# Designing a minibinder against the HrpA C-terminal domain

The target, an RNA helicase HrpA C-terminal domain-containing protein from Betaproteobacteria: MSEYTGLQKRLAGLKAYPDVLADLQGQLAGLLPKDFLVCFSWEQLAQFPRYLKAASVRLDKLRNNPARDAQLMAEWKSLANAWEREALNKRRAGVRDEQVESFRWLLEELRVGLYAQELKTPMPVSVKRLQKIWESRPR

The starting 69-residue minibinder: MSEKTEAIFLWFEVRAELAKAEGYSKEEIDRIEARLERFVEAALDNGEDREEVEEAASKVRKLIREARQ

Structure prediction before any mutation:
């Protein structure tokens, strides 16, 4: 609880960086969905504290170098938007696509690798690597 | 308790706190509670210590009751 509460308090003071605020609010909302139809595995939920810690580390670094955060966000935002559009299309069609579903968790690991590299990830992640995975998925 | 099980209880604690803060409906809170109880059963079936699991679950159940007002 203290990590999440601390994050929310820090986000409340983040008006100077509206794009970062919006991104972190969306990330936290996605990890804590109200929709009962979202079913995360126990293995996915077990990563929750590490993702919260990564968000805190991102905020620490944002304080010292906001231009770097903006550069990083520009690098991966188009990939995240492409995933979001496809995930929405699949949901509207009533289709479960395992590769699209698993990719959302790769995006969470990408945030760790880009913003909190010291926390480590279970596999190498980068925008380039995830872009190749995304583009090579069966269509 | 394993770190994995602790992490999942943390997630439930935050879900229950949000349910109170944002005024979730009774149906939504009921689903959080049902999922919690399925997790408790899974943790015990997986060999977690019963006393520790029940203590952690009791904390979340208290938060759920508070969310129902």

The target site combined a largely hydrophobic helical surface, including Tyr4, Trp42, Leu45, Ala46 and Phe48, with a loop running from Leu32 to Phe40. The binder faced it with helices 1 and 2.

All structures and outcomes here were computed, not measured. Each round made several substitutions in the template, the best design so far, so no outcome could be assigned to a single change.

## Round 1

Lysine 4 to glutamate, leucine 10 to isoleucine and leucine 18 to alanine, all in helix 1, sent computed binding sharply down. Position 4 lost its salt bridge to target Glu43, Ile10 lost target Phe48, and Ala18 touched target Tyr4 instead of Leu32. Thinner hydrophobic packing may have contributed.

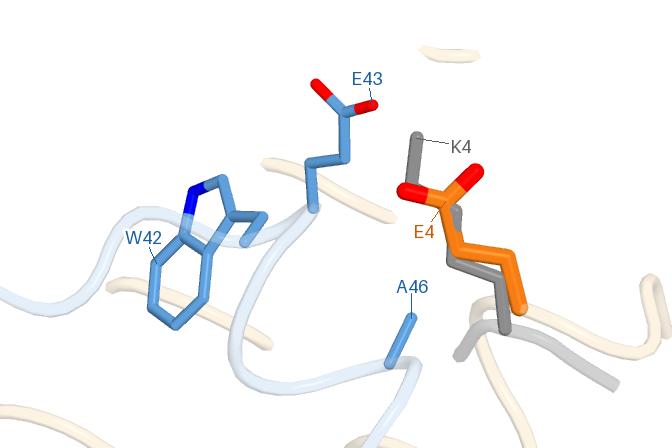
Lysine 4 to glutamate, with the old side chain gray, the new one orange and target Trp42, Glu43 and Ala46 blue. In every panel, a dashed line is a polar contact in that particular model; the text counts only contacts that most of the models share.

## Round 2

With alanine 7 to arginine, arginine 31 to threonine and phenylalanine 39 to tyrosine, computed binding fell steeply. The binder could not be placed reliably. Ala7 had sat against target Ala46 and Pro49, where arginine may have been too bulky.

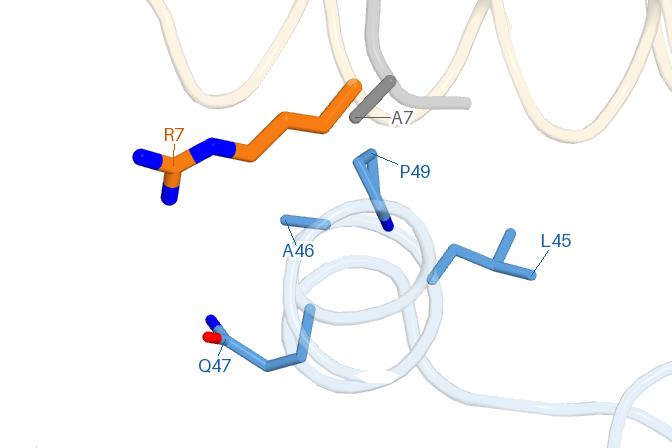
Alanine 7 to arginine, near target Leu45, Ala46 and Pro49.

## Round 3

Valine 14 to threonine, isoleucine 32 to serine and alanine 42 to arginine raised computed binding, and this design became the template. Thr14, similar in shape to valine, kept target Tyr4, Leu32 and Phe48. Ser32 gained a hydrogen bond to target Asp35 and Arg42 lay against target Trp42, suggesting a better engaged helix 2.

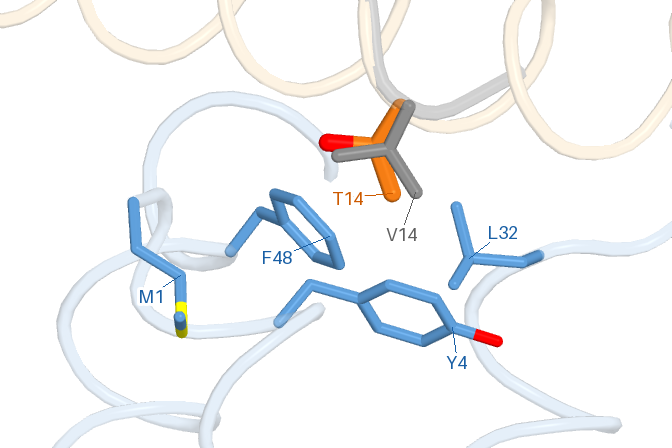
Valine 14 to threonine, among target Tyr4, Leu32 and Phe48.

## Round 4

After leucine 18 to threonine, glutamate 28 to glycine and phenylalanine 39 to valine, computed binding went down. Val39 still met target Trp42, but Thr18 lost target Leu32 and Gly28 gave up the salt bridge to target Lys34. Glycine may also have loosened helix 2.

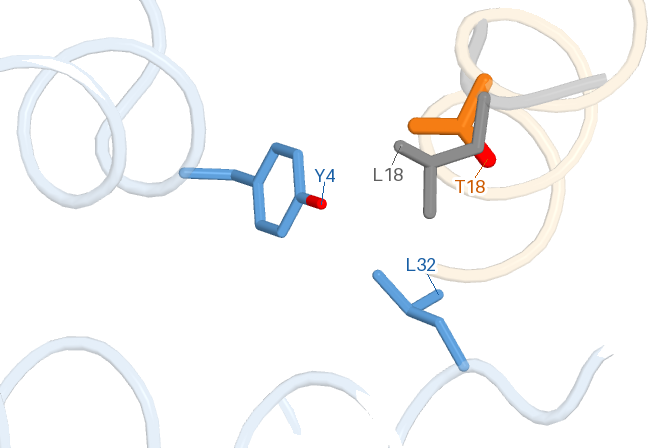
Leucine 18 to threonine, beside target Tyr4 and Leu32.

## Round 5

Lysine 4 to glutamate returned, alongside glutamate 22 to histidine and glutamate 28 to serine, and computed binding went up. Position 4 exchanged its salt bridge to target Glu43 for packing and a hydrogen bond with target Trp42, whose indole NH can donate to a carboxylate. Ser28 hydrogen-bonded to the backbone of target Lys34, while His22 made no lasting contact.

All three were carried forward. Glu4 had also appeared in the losing first round, so the surrounding residues evidently mattered.

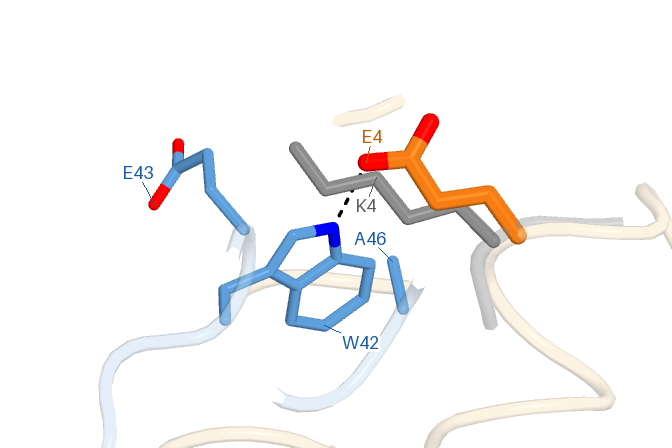
Lysine 4 to glutamate, with target Trp42, Glu43 and Ala46.

## Round 6

Glutamate 4 to valine, serine 28 to aspartate and arginine 42 to isoleucine lowered computed binding. The hydrogen bonds from positions 4 and 28 disappeared. Ile42 still touched target Trp42 but could not replace arginine's salt bridge to target Glu43, suggesting that these polar contacts were useful.

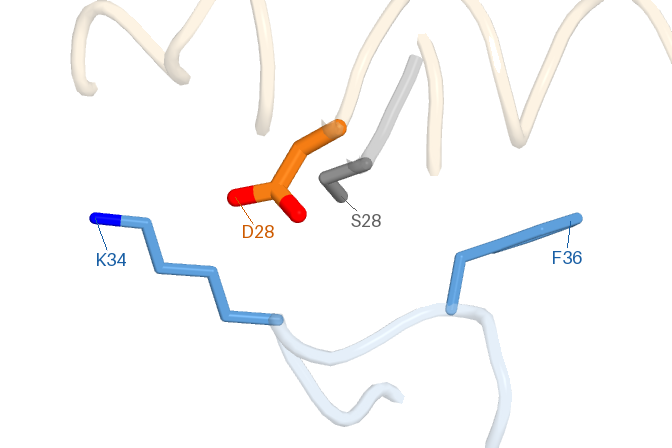
Serine 28 to aspartate, near target Lys34 and Phe36.

## Round 7

Combining glutamate 4 to lysine, arginine 15 to tyrosine and arginine 42 to glutamate drove computed binding far down. No dependable complex emerged. Plausibly, tyrosine could not reproduce Arg15's hydrogen bonds to the backbone of target Pro33 and Lys34, and Glu42 repelled target Glu43.

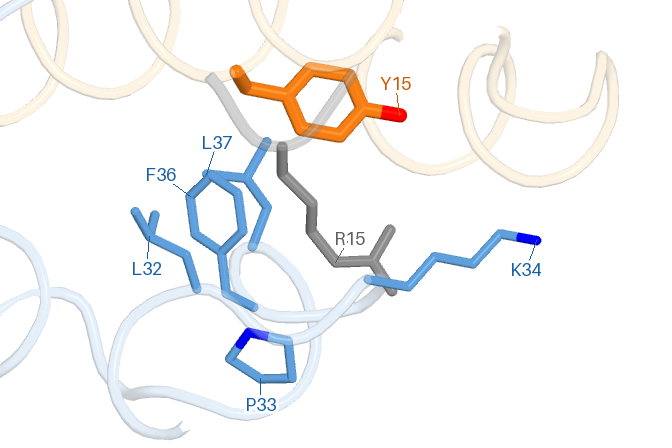
Arginine 15 to tyrosine, by target Pro33, Lys34 and Phe36.

## Round 8

Alanine 7 to valine, arginine 15 to lysine and leucine 18 to phenylalanine produced a large drop in computed binding. Lys15 rested on target Phe36 without arginine's backbone bonds, and Phe18 met target Lys34 instead of Tyr4 and Leu32. Val7 lost target Ala46, and the unchanged Leu10 and Trp11 also lost contacts, suggesting that helix 1 had shifted.

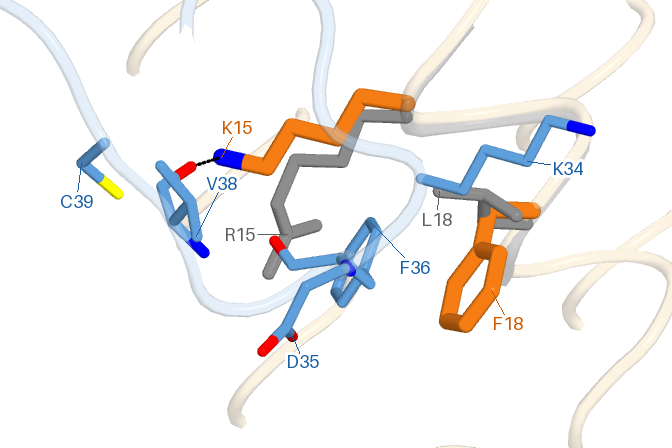
Arginine 15 to lysine and leucine 18 to phenylalanine near target Lys34 and Phe36, with the old binder overlaid on the new pose.

## Round 9

With arginine 15 to valine, tyrosine 24 to glutamine and phenylalanine 39 to leucine, computed binding plunged. The pose was too uncertain to interpret. In the template, Tyr24 in the binder's loop had leaned on target Lys34, and Arg15 had donated hydrogen bonds that a valine side chain could not supply.

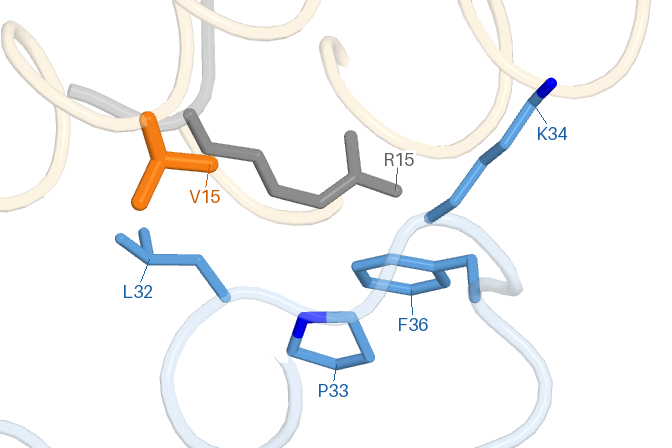
Arginine 15 to valine, overlaid on the earlier design's pose, near target Pro33, Lys34 and Phe36.

## Round 10

Arginine 35 to tyrosine, phenylalanine 39 to leucine and arginine 42 to asparagine brought computed binding down. Tyr35 preserved the hydrogen bond to the backbone of target Phe40. However, Leu39 lost target Trp42 and Asn42 lacked the salt bridge to target Glu43, possibly weakening this end of the interface.

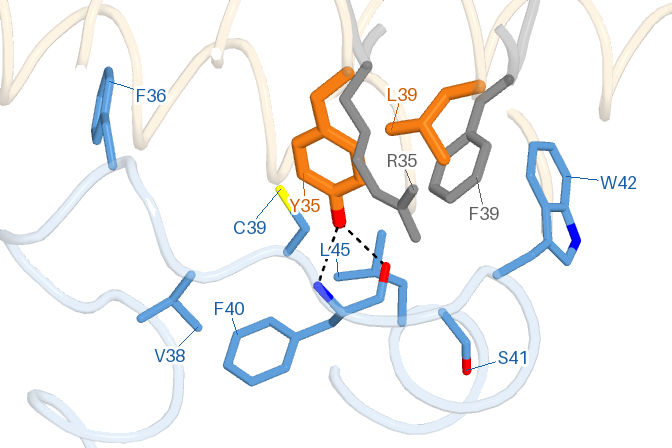
Arginine 35 to tyrosine and phenylalanine 39 to leucine, facing target Cys39, Phe40, Trp42 and Leu45.

## Round 11

After glutamate 4 to aspartate, arginine 15 to valine and arginine 31 to proline, computed binding went down sharply. The shorter Asp4 lost target Trp42, and Val15 touched the target loop without hydrogen-bonding to it. Pro31 lost target Phe36 and may have distorted helix 2.

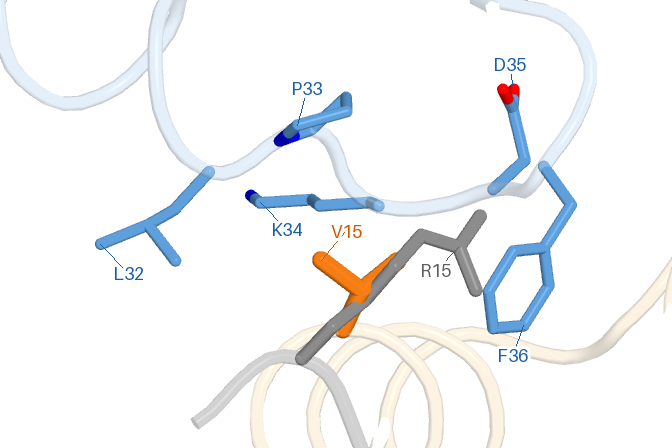
Arginine 15 to valine, with target Leu32, Pro33 and Phe36.

## Round 12

Threonine 14 to asparagine, arginine 15 to histidine and phenylalanine 39 to leucine cut computed binding heavily. There was no trustworthy pose to explain why. Asparagine may have been too polar for target Leu32 and Phe48, and histidine too short to reach the loop backbone.

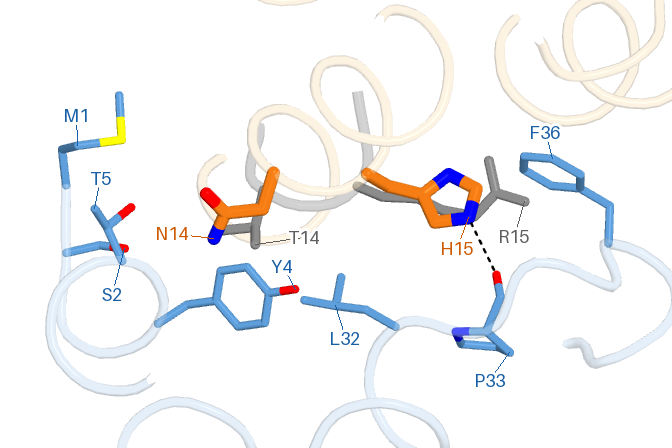
Threonine 14 to asparagine and arginine 15 to histidine, near target Tyr4, Leu32, Pro33 and Phe36.

## Round 13

With glutamate 4 to valine, leucine 18 to asparagine and arginine 35 to lysine, computed binding declined. Lys35 kept the backbone bond to target Phe40 and added packing, so the cost may have lain elsewhere: Val4 lost target Trp42, and the polar Asn18 only grazed target Tyr4 and Leu32.

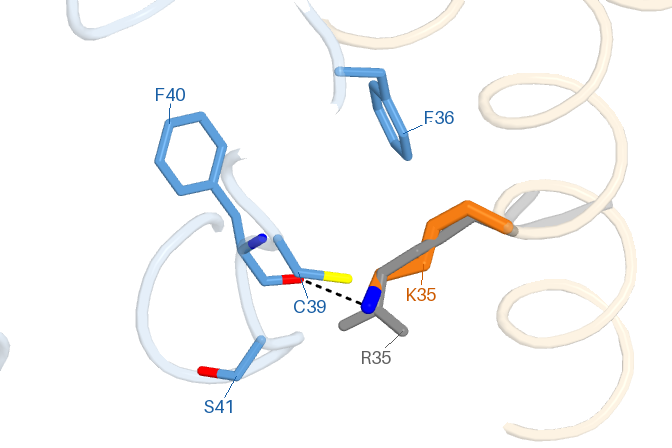
Arginine 35 to lysine, beside target Phe36, Cys39 and Phe40.

## Round 14

Isoleucine 8 to valine, tryptophan 11 to tyrosine and phenylalanine 39 to alanine moved computed binding up, giving a new template. Tyr11 kept tryptophan's hydrophobic partners and its hydrogen bond to the backbone of target Leu31, while adding target Phe36. Val8 added target Ala46, and Ala39 retained target Trp42 but lost Leu45.

All three side chains were smaller, which perhaps let the helices settle closer to the target loop. Consistent with that, binder Arg31 gained a backbone hydrogen bond to target Asp35.

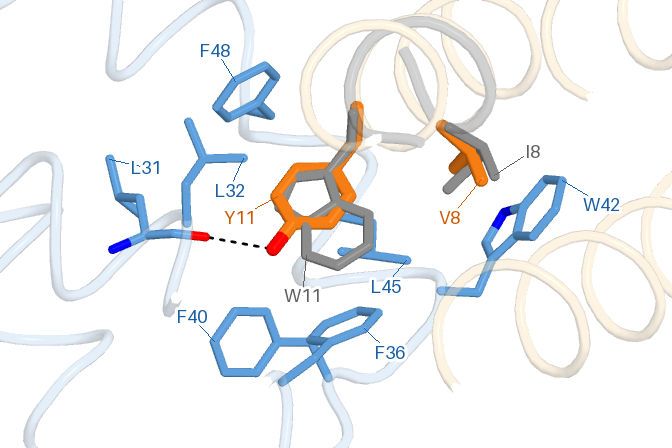
Tryptophan 11 to tyrosine and isoleucine 8 to valine, among target Leu31, Phe36, Trp42, Leu45 and Phe48.

## Round 15

Arginine 31 to methionine, arginine 38 to tyrosine and alanine 39 to arginine pushed computed binding far down. Met31 kept target Phe36 but lost Leu37 and the bond to Asp35, while Tyr38 stayed out of the interface. A new hydrogen bond from Arg39 to the backbone of target Phe40 apparently did not compensate.

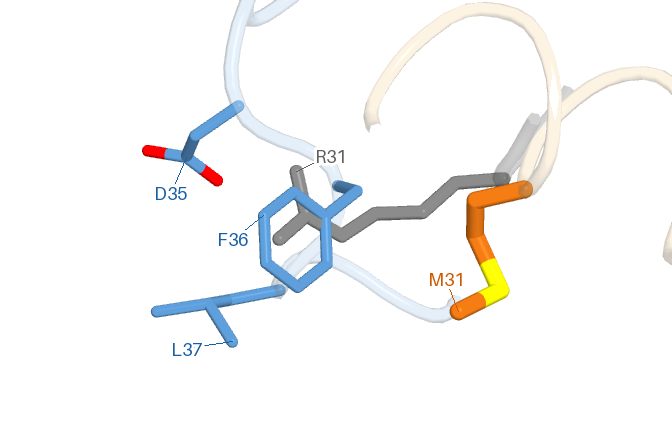
Arginine 31 to methionine, by target Asp35, Phe36 and Leu37.

## Round 16

Following threonine 14 to alanine, arginine 15 to lysine and serine 32 to isoleucine, computed binding dropped steeply. Ala14 lost target Tyr4, and Lys15 bonded to the backbone of target Pro33 but not Lys34. Although Ile32 packed against target Phe36, binder positions 11, 12 and 15 all lost that ring.

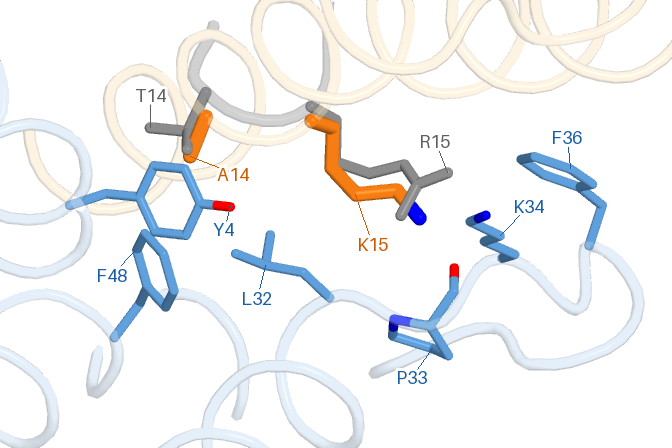
Arginine 15 to lysine and threonine 14 to alanine, with target Tyr4, Pro33, Lys34 and Phe36.

## Round 17

Glutamate 4 to lysine, leucine 18 to alanine and arginine 31 to glutamine reduced computed binding. Lys4 lost target Trp42, Ala18 lost target Leu32, and Gln31 retained only target Leu37. New hydrogen bonds elsewhere, to target Ser2 and Tyr4, seemed insufficient to offset this.

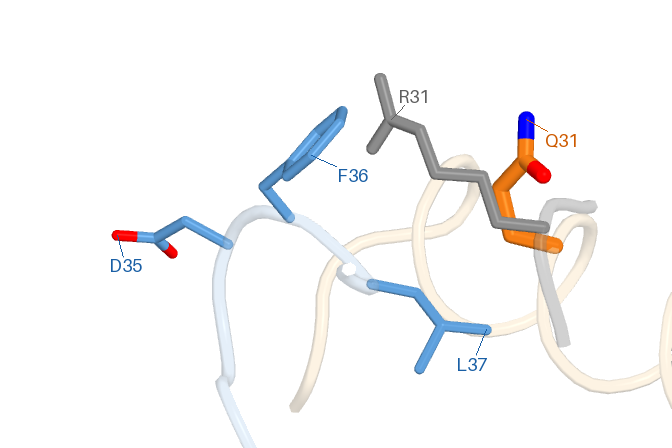
Arginine 31 to glutamine, near target Asp35, Phe36 and Leu37.

## Round 18

With threonine 5 to alanine, valine 8 to isoleucine and arginine 15 to lysine, computed binding went down. Ile8 kept valine's partners, but Ala5 only brushed target Trp42. Lys15 again missed target Lys34 and Phe36, suggesting that positive charge alone could not replace arginine's broad, hydrogen-bonding guanidinium group.

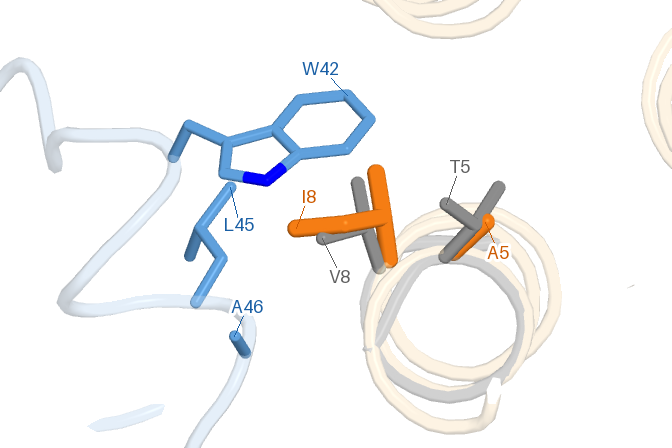
Valine 8 to isoleucine and threonine 5 to alanine, facing target Trp42, Leu45 and Ala46.

## The resulting design

The best design came from round 14 and carried the substitutions of rounds 3, 5 and 14. Its computed binding was far above that of the start.

Its sequence: MSEETEAVFLYFETRAELAKAHGYSKESIDRSEARLERAVERALDNGEDREEVEEAASKVRKLIREARQ

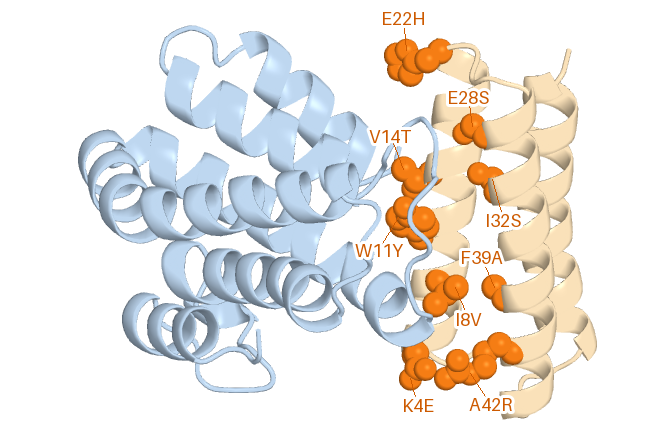
The final complex, with the target pale blue, the binder pale orange and side chains that differ from the start as orange spheres.

## What this target wants from a binder

On helix 1, the predictions favored an aromatic hydrogen-bond donor at position 11, with tyrosine reaching the backbone of target Leu31 amid hydrophobic side chains. Compact Ala7, Val8 and Thr14 packed around it, and Leu18 covered target Tyr4 and Leu32.

Along the target loop, they favored binder arginines at 15, 31 and 35, which hydrogen-bonded to the backbone while packing against target Phe36, with a small polar Ser28 nearby. Around target Trp42, they favored Glu4 as a hydrogen-bond acceptor and Arg42, which also paired with target Glu43. Alanine sufficed at binder position 39.

The predictions disfavored every combination that replaced binder Arg15, even with lysine, or Leu18, Arg31, Arg35 or Arg42. Designs with larger residues at position 7, or with glycine or proline introduced into helix 2, also fared worse. Those are the changes to avoid, bearing in mind that none was tested alone.